Client: The target is a virulence factor domain-containing protein from Chloroflexota.
Target sequence: MTKVQIISWRDIPVQVRVKNGRFRQSQKLSSRFQQTVYRAAYRDKAIYGDAYREEWTLSKWQGREGEGGDVLTAVSAELEAAYNDERLDQLARNKGYEPHDN
Starting minibinder: SELENEIEDKEREMKMFIAQIKKEKAQLKQLKKEYKEKGGQSKKARKEYQQAIIEKKWEIKSSYIILEMVHKQVLATKKKLAQ

Folding the sequences together gives this model.
Amino acid sequence: MTKVQIISWRDIPVQVRVKNGRFRQSQKLSSRFQQTVYRAAYRDKAIYGDAYREEWTLSKWQGREGEGGDVLTAVSAELEAAYNDERLDQLARNKGYEPHDN
Amino acid sequence: SELENEIEDKEREMKMFIAQIKKEKAQLKQLKKEYKEKGGQSKKARKEYQQAIIEKKWEIKSSYIILEMVHKQVLATKKKLAQ
């Protein structure tokens, strides 16, 4: 079973990591995700403060069926599809939070 | 043991992030070179390179923060192992 971890700033994912036995691989999502983090942090003036550093998270490792490389590709593709440009723009304008979060 | 395996696992992950930072720094160096060669071609080209350089510098900073987070996890696990 492959374990999956997502690296995020607030509600914005940026990188997917997988492990399966000794297999380890990591993949950054497309550059539009990191660009969204920069824009959100800049808008919130968090770019030079403690909030920027403290708001990075590494999710718990979650199990997923499949070979490590296939799982990495599948999860990355799912995130690319789920976070279309409109959703990322809304995240950037809302300081990195989903609009329906308080 | 589980703790020893976890430490080895996280140390491998630290090495992966260190390699990622080296690659990102090489990409920044390449962007700065391209900016020097091509940024004068138009106002649009100048702005695009300037923005790409800023974003790459931010990406590198983010990678260092993540490396620090993993390193802290290694230290916490080593402390548990010593108990």
All structures and binding effects here come from computation rather than measurement.

Is the mutant with R12L, F17L and K61E expected to keep, gain or lose binding?

Consultant: Likely to lose binding. L12 packs against target R24, replacing a positive charge close to target R22 and R24. However, L17 gives up the phenylalanine's packing on target I7 and R17, and E61 only grazes target Y52, where the lysine rested. The lost packing may outweigh the gain, though no single mutation can be blamed. The starting design remains the running best.

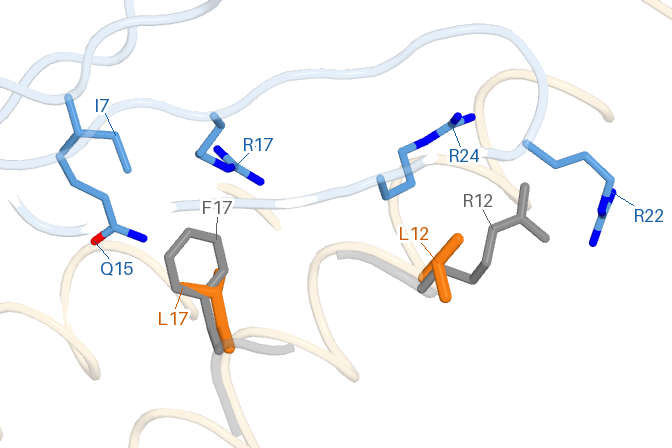
Binder F17L and R12L near target I7, Q15, R17, R22 and R24, with old side chains gray, new ones orange and target residues blue. Throughout, dashed lines are the polar contacts of just the one model drawn; the discussion ignores those that don't recur across predictions.

Client: What's the predicted effect of D9N, Q20R and E59D together?

Consultant: Strongly negative, with no reliable bound structure. In the running best, D9 forms salt bridges with target K19 and R24, Q20 hydrogen-bonds to target Q15, and both Q20 and E59 meet target K28. Removing an acid, shortening another and adding an arginine plausibly suits this positive surface poorly.

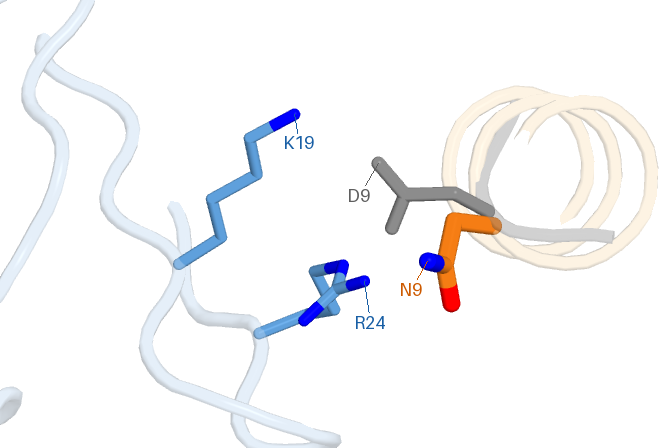
Binder D9N, overlaid on the earlier pose, beside target K19 and R24.

Client: Does modelled binding survive W58M intact?

Consultant: Yes, essentially intact. Methionine, in the binder's second helix, packs against target Y38, I47 and Y52 as tryptophan does, so a flexible nonpolar chain seems sufficient. Binder S62 loses its hydrogen bonds to target Q34 and Y52 at little apparent cost. Without a gain, the mutation is left behind.

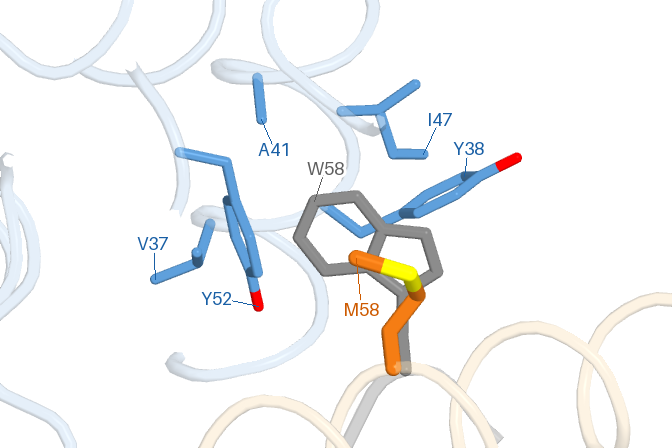
Binder W58M among target V37, Y38, A41, I47 and Y52.

Client: Is E59D alone expected to keep, gain or lose binding?

Consultant: Likely to lose binding. Aspartate keeps the salt bridge to target K28 but no longer packs on target Q34, suggesting that glutamate's length matters. The S62 hydrogen bonds disappear too, although W58M tolerates that loss. E59 stays.

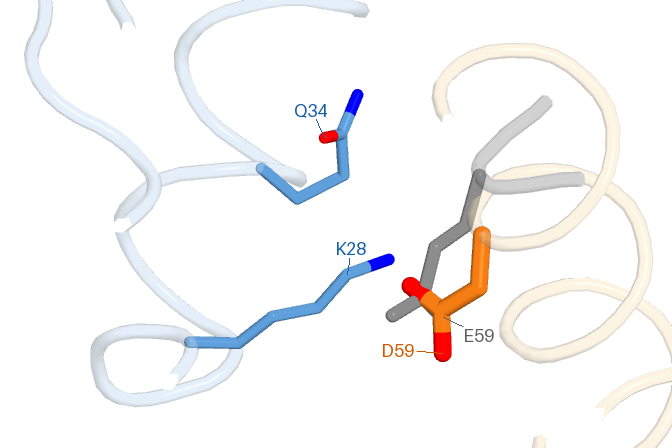
Binder E59D with target K28 and Q34.

Client: What does I66D do to predicted binding?

Consultant: It weakens it severely, and no dependable complex emerges. I66, in the second helix, lies against target I7 and W56. Putting a charge on that nonpolar patch probably sacrifices both the packing and aspartate's favorable contact with water.

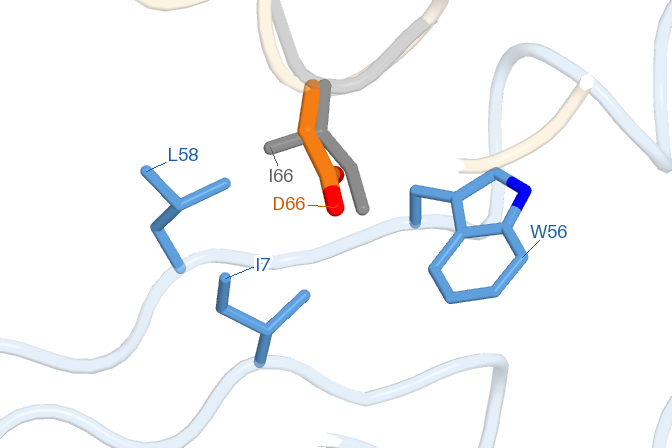
Binder I66D, overlaid on the earlier pose, with target I7, W56 and L58.

Client: Does binding hold up under R12K in the predictions?

Consultant: Yes, and it improves. The arginine, in the first helix, sits close to target R22 and R24, while lysine has no persistent target contact in this mutant. Easing repulsion between positive charges may explain the gain, even though binder M16 stops packing on target R24. R12K joins the running best.

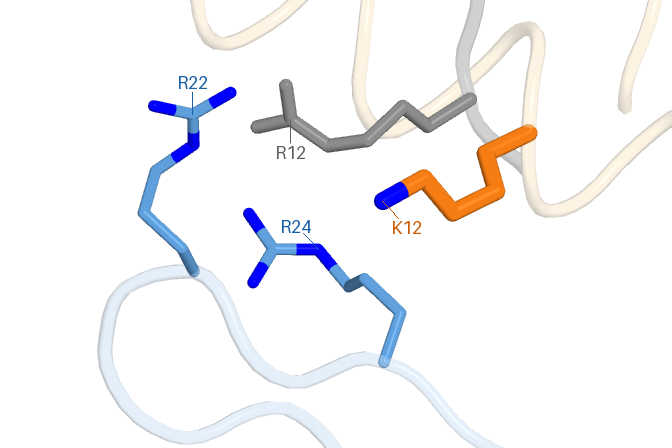
Binder R12K near target R22 and R24.

Client: Would you expect the Q73M mutant to keep, gain or lose binding?

Consultant: Likely to lose binding. Glutamine only brushes target R17 and L58, and methionine finds no lasting partner. Farther away, binder N5 and D9 lose contact with target R22, while E13 gains packing on target R17. The local contacts don't explain the decline, and Q73 stays.

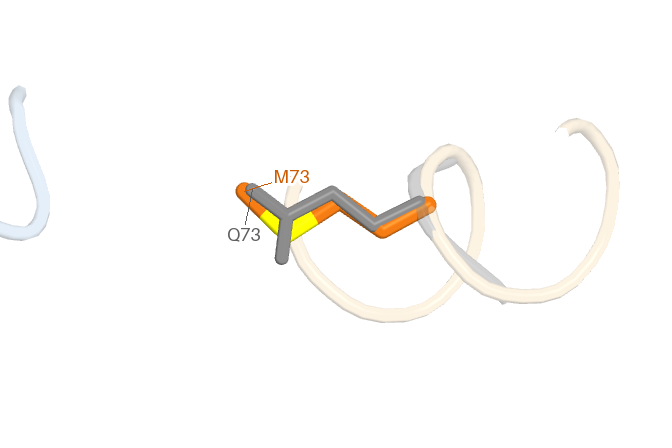
Binder Q73M, with the old binder overlaid on the new pose and no target residue close enough to draw.

Client: What's the computed effect of V70K or two?

Consultant: Strongly negative. Valine lies just at the edge of target R17, and lysine brings a positive charge close to that arginine, so repulsion is a likely cause. The first helix also changes partners, losing contacts with target R22 and gaining others with K19, R17 and R24.

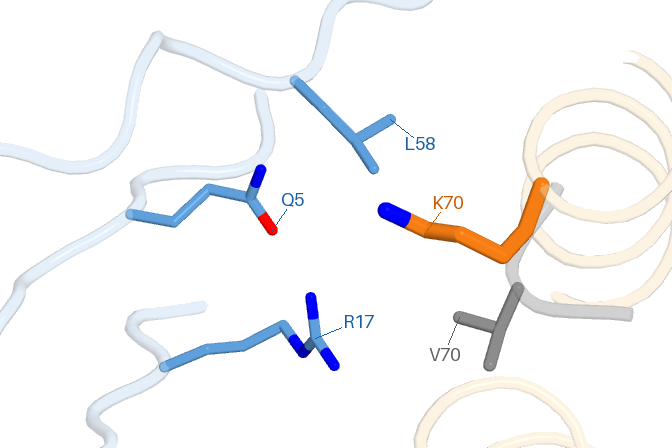
Binder V70K near target Q5, R17 and L58.

Client: Is binding predicted to survive E8W, I66Y and M69I together?

Consultant: Yes, at about the same level. W8 abandons the glutamate's salt bridge to target R22. Y66 keeps the packing on target I7 and W56 and extends it to L58, while I69 retains target W56 and L58 but loses T57. Position 66 seems to have room for a ring, though gains and losses could be cancelling. None is carried forward.

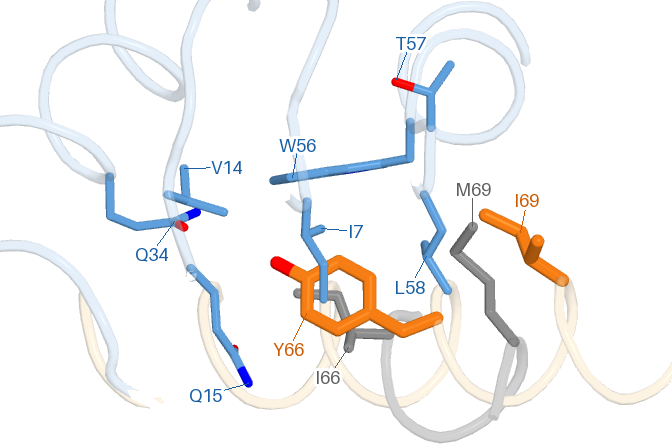
Binder I66Y and M69I with target I7, V14, Q15, Q34, W56, T57 and L58.

Client: Is E24F likely to keep, gain or lose binding?

Consultant: It is predicted to lose a great deal. Binder E24, in the first helix, forms a salt bridge with target K28. Phenylalanine packs on that lysine but cannot pair with its charge, and binder Q20 loses its packing there as E59 gains some. Nonpolar contact appears to be a poor substitute for the acid.

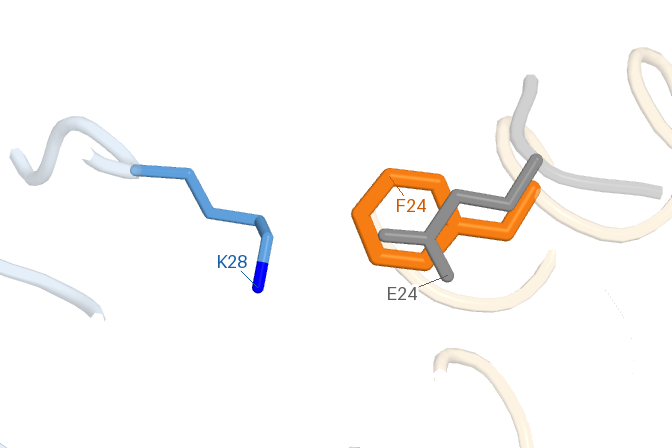
Binder E24F beside target K28.

Client: What's the modelled effect of combining D9W, F17L and E59R?

Consultant: Strongly negative, and the binder's placement is uncertain. In the running best, D9 pairs with target R22 and R24, F17 packs on target I7 and R17, and E59 pairs with target K28. Losing both acids and putting arginine near that lysine could be responsible, but the effects cannot be separated.

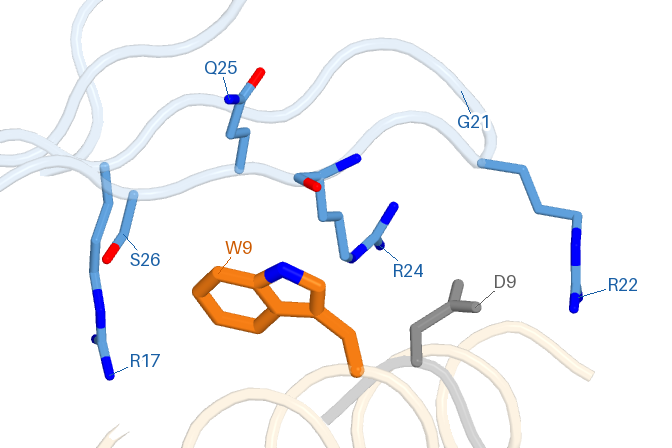
Binder D9W with target R17, G21, R22, R24, Q25 and S26.

Client: Does predicted binding come through K10L intact?

Consultant: Yes, and it improves. Lysine has no stable partner on the target, whereas leucine packs against target R24. Binder E13 gains a salt bridge to that arginine as D9 loses its own, and F17 slips off target I7. Leucine probably helps by covering the arginine's nonpolar stem and removing a nearby positive charge. The running best now carries R12K and K10L.

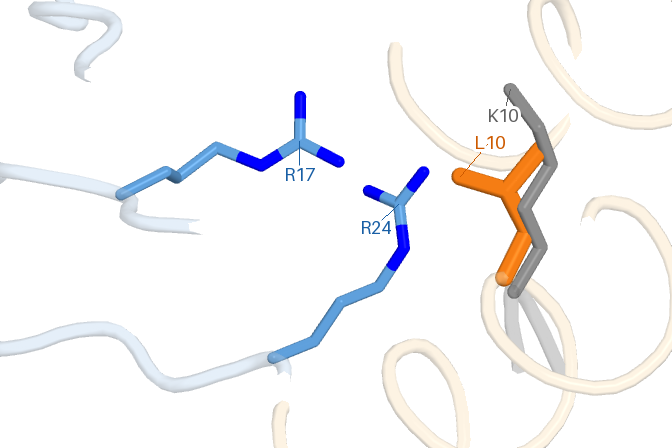
Binder K10L near target R17 and R24.

Client: Should N5D keep, gain or lose binding?

Consultant: Likely to keep it. Asparagine hydrogen-bonds to and packs on target R22, a loop residue; aspartate keeps the packing and forms a salt bridge instead. With binder E8 and D9 already pairing with that arginine, another acid may add little. N5 stays.

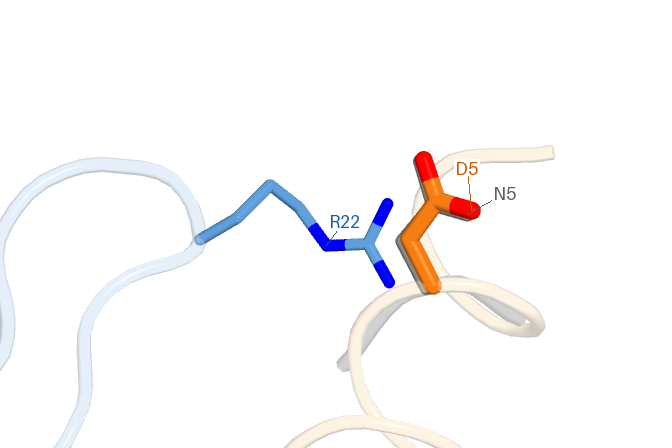
Binder N5D beside target R22.

Client: What's the predicted effect of E8I?

Consultant: Neutral. The salt bridge to target R22 gives way to a glancing contact. This fits the tolerated combination containing E8W and suggests that this particular pairing is dispensable. The running best is unchanged.

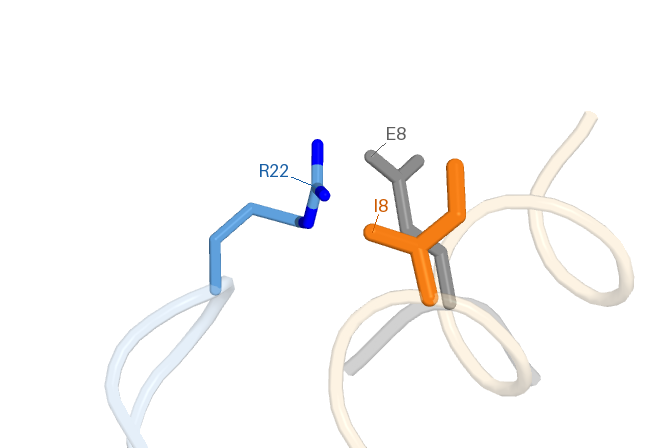
Binder E8I beside target R22.

Client: Does computed binding survive Q20D?

Consultant: Yes, roughly intact. Glutamine hydrogen-bonds to target Q15 and packs on K28, while the shorter aspartate scarcely reaches Q15. Binder F17 gains packing on target S26, and binder S63 gains a hydrogen bond to target K28, which may compensate. Q20 is retained.

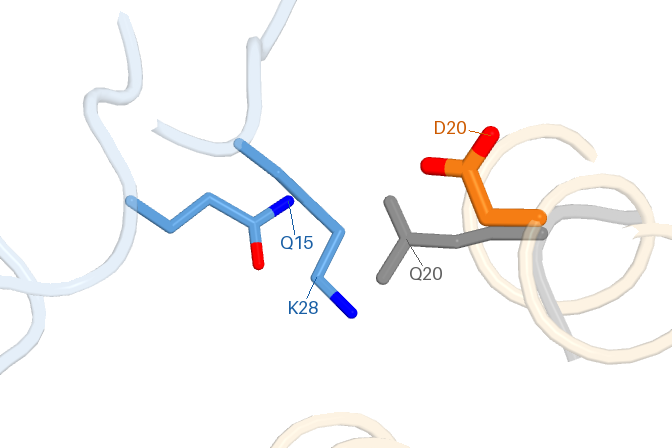
Binder Q20D with target Q15 and K28.

Client: Is the W58A mutant expected to keep, gain or lose binding?

Consultant: Likely to keep it. Alanine still touches target Y38 but gives up the tryptophan's packing on I47 and Y52. The contacts don't explain why this costs so little, but together with W58M it suggests that tryptophan's bulk is unnecessary. The mutation is not adopted.

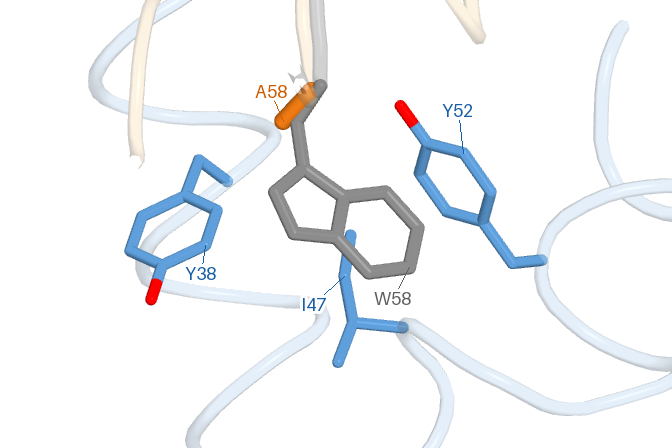
Binder W58A with target Y38, I47 and Y52.

Client: How does E24R affect predicted binding?

Consultant: Negatively. The salt bridge to target K28 goes, and the new arginine hardly meets the lysine. Binder Q20 also loses its packing there, while F17 gains some on target S26. The decline is smaller than with E24F, but both point to a need for negative charge at binder position 24.

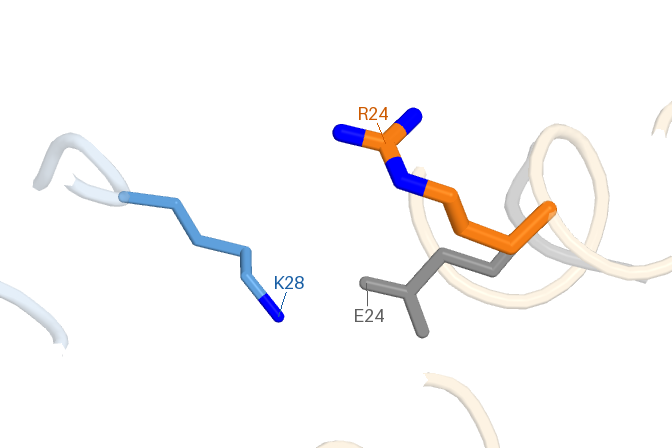
Binder E24R beside target K28.

Client: Is binding expected to survive E55Y, W58F and S62N together?

Consultant: Yes, and it improves. Y55 keeps the glutamate's packing on target Y38 and adds Q35. F58 retains target Y38 and Y52, exchanging I47 for V37. N62, like serine, hydrogen-bonds to target Q34 and Y52 and packs on W56. A closer fit against the target's helical face is plausible, but no mutation can be credited individually. All three enter the running best.

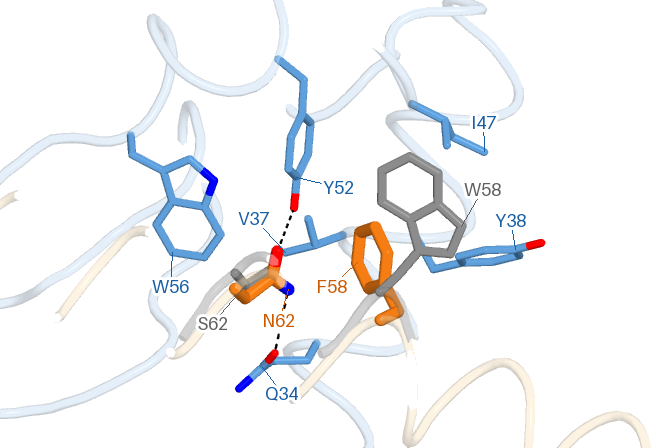
Binder W58F and S62N with target Q34, V37, Y38, I47, Y52 and W56.

Client: Would the mutant with D9W, F17S and Y55L be expected to keep, gain or lose binding?

Consultant: Likely to lose binding. W9 spreads over target G21, R22 and R24 but forfeits the salt bridge to R22. S17 loses the phenylalanine's faint contacts, while L55 packs on target Q35 and Y38 as tyrosine does. Binder N5 also releases target R22, and Q20 loses its hydrogen bond to target Q15. Lost polar contacts may be the cause, though the mutations are not separated. None is kept.

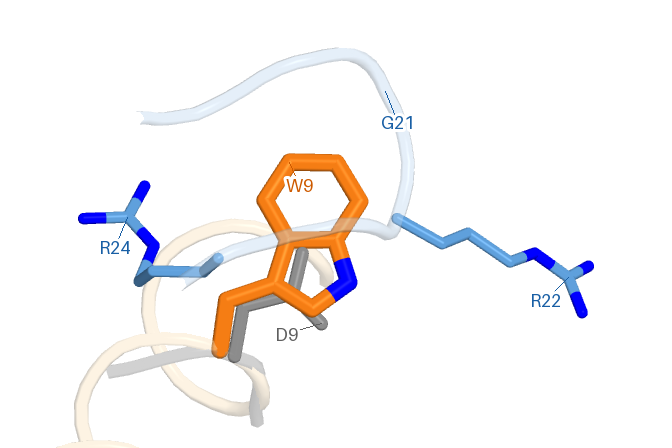
Binder D9W with target G21, R22 and R24.

Client: Which design is best overall?

Consultant: The one carrying K10L, R12K, E55Y, W58F and S62N. It is predicted to bind far better than the starting design, with a confidently modelled interface.
Final sequence: SELENEIEDLEKEMKMFIAQIKKEKAQLKQLKKEYKEKGGQSKKARKEYQQAIIYKKFEIKNSYIILEMVHKQVLATKKKLAQ

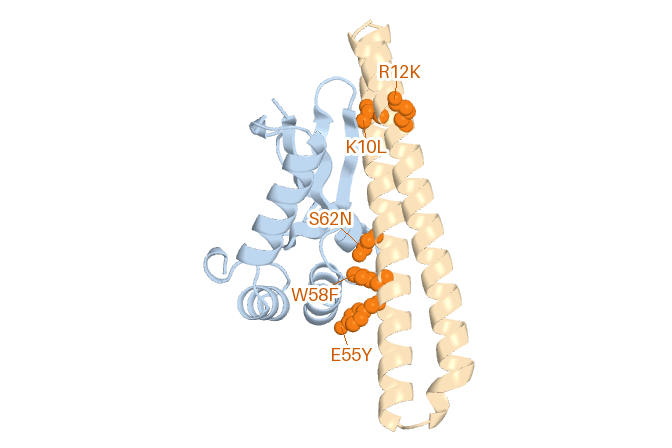
The final complex, with the target pale blue, the binder pale orange and side chains that differ from the start as orange spheres.

Client: What does this target want from a binder?

Consultant: The predictions favor a first helix that complements the target's positive side chains. Binder E24 has the clearest support, pairing with target K28, which E59 also reaches from the second helix; glutamate does better than aspartate at 59. Binder D9 and E13 pair with the target's arginines, and leucine at 10 packs on target R24. Lysine is preferred to arginine at 12, although it still lies near target R22 in the final model. Every mutant altering D9 or F17 fares worse, but always with other mutations present, so keeping them is a precaution.

Along the second helix, the predictions favor mostly nonpolar packing. Binder I54, Y55 and F58 cover target Y38, while I65, I66 and M69 gather around target W56. Between those groups, N62 supplies hydrogen bonds to target Q34 and Y52. Position 58 tolerates very different sizes, and positions 5, 8 and 20 accept some change too.

The changes to avoid, on these predictions, are an acid at 66 against the nonpolar patch, a lysine at 70 beside target R17, methionine in place of Q73, and loss of the acid at binder position 24.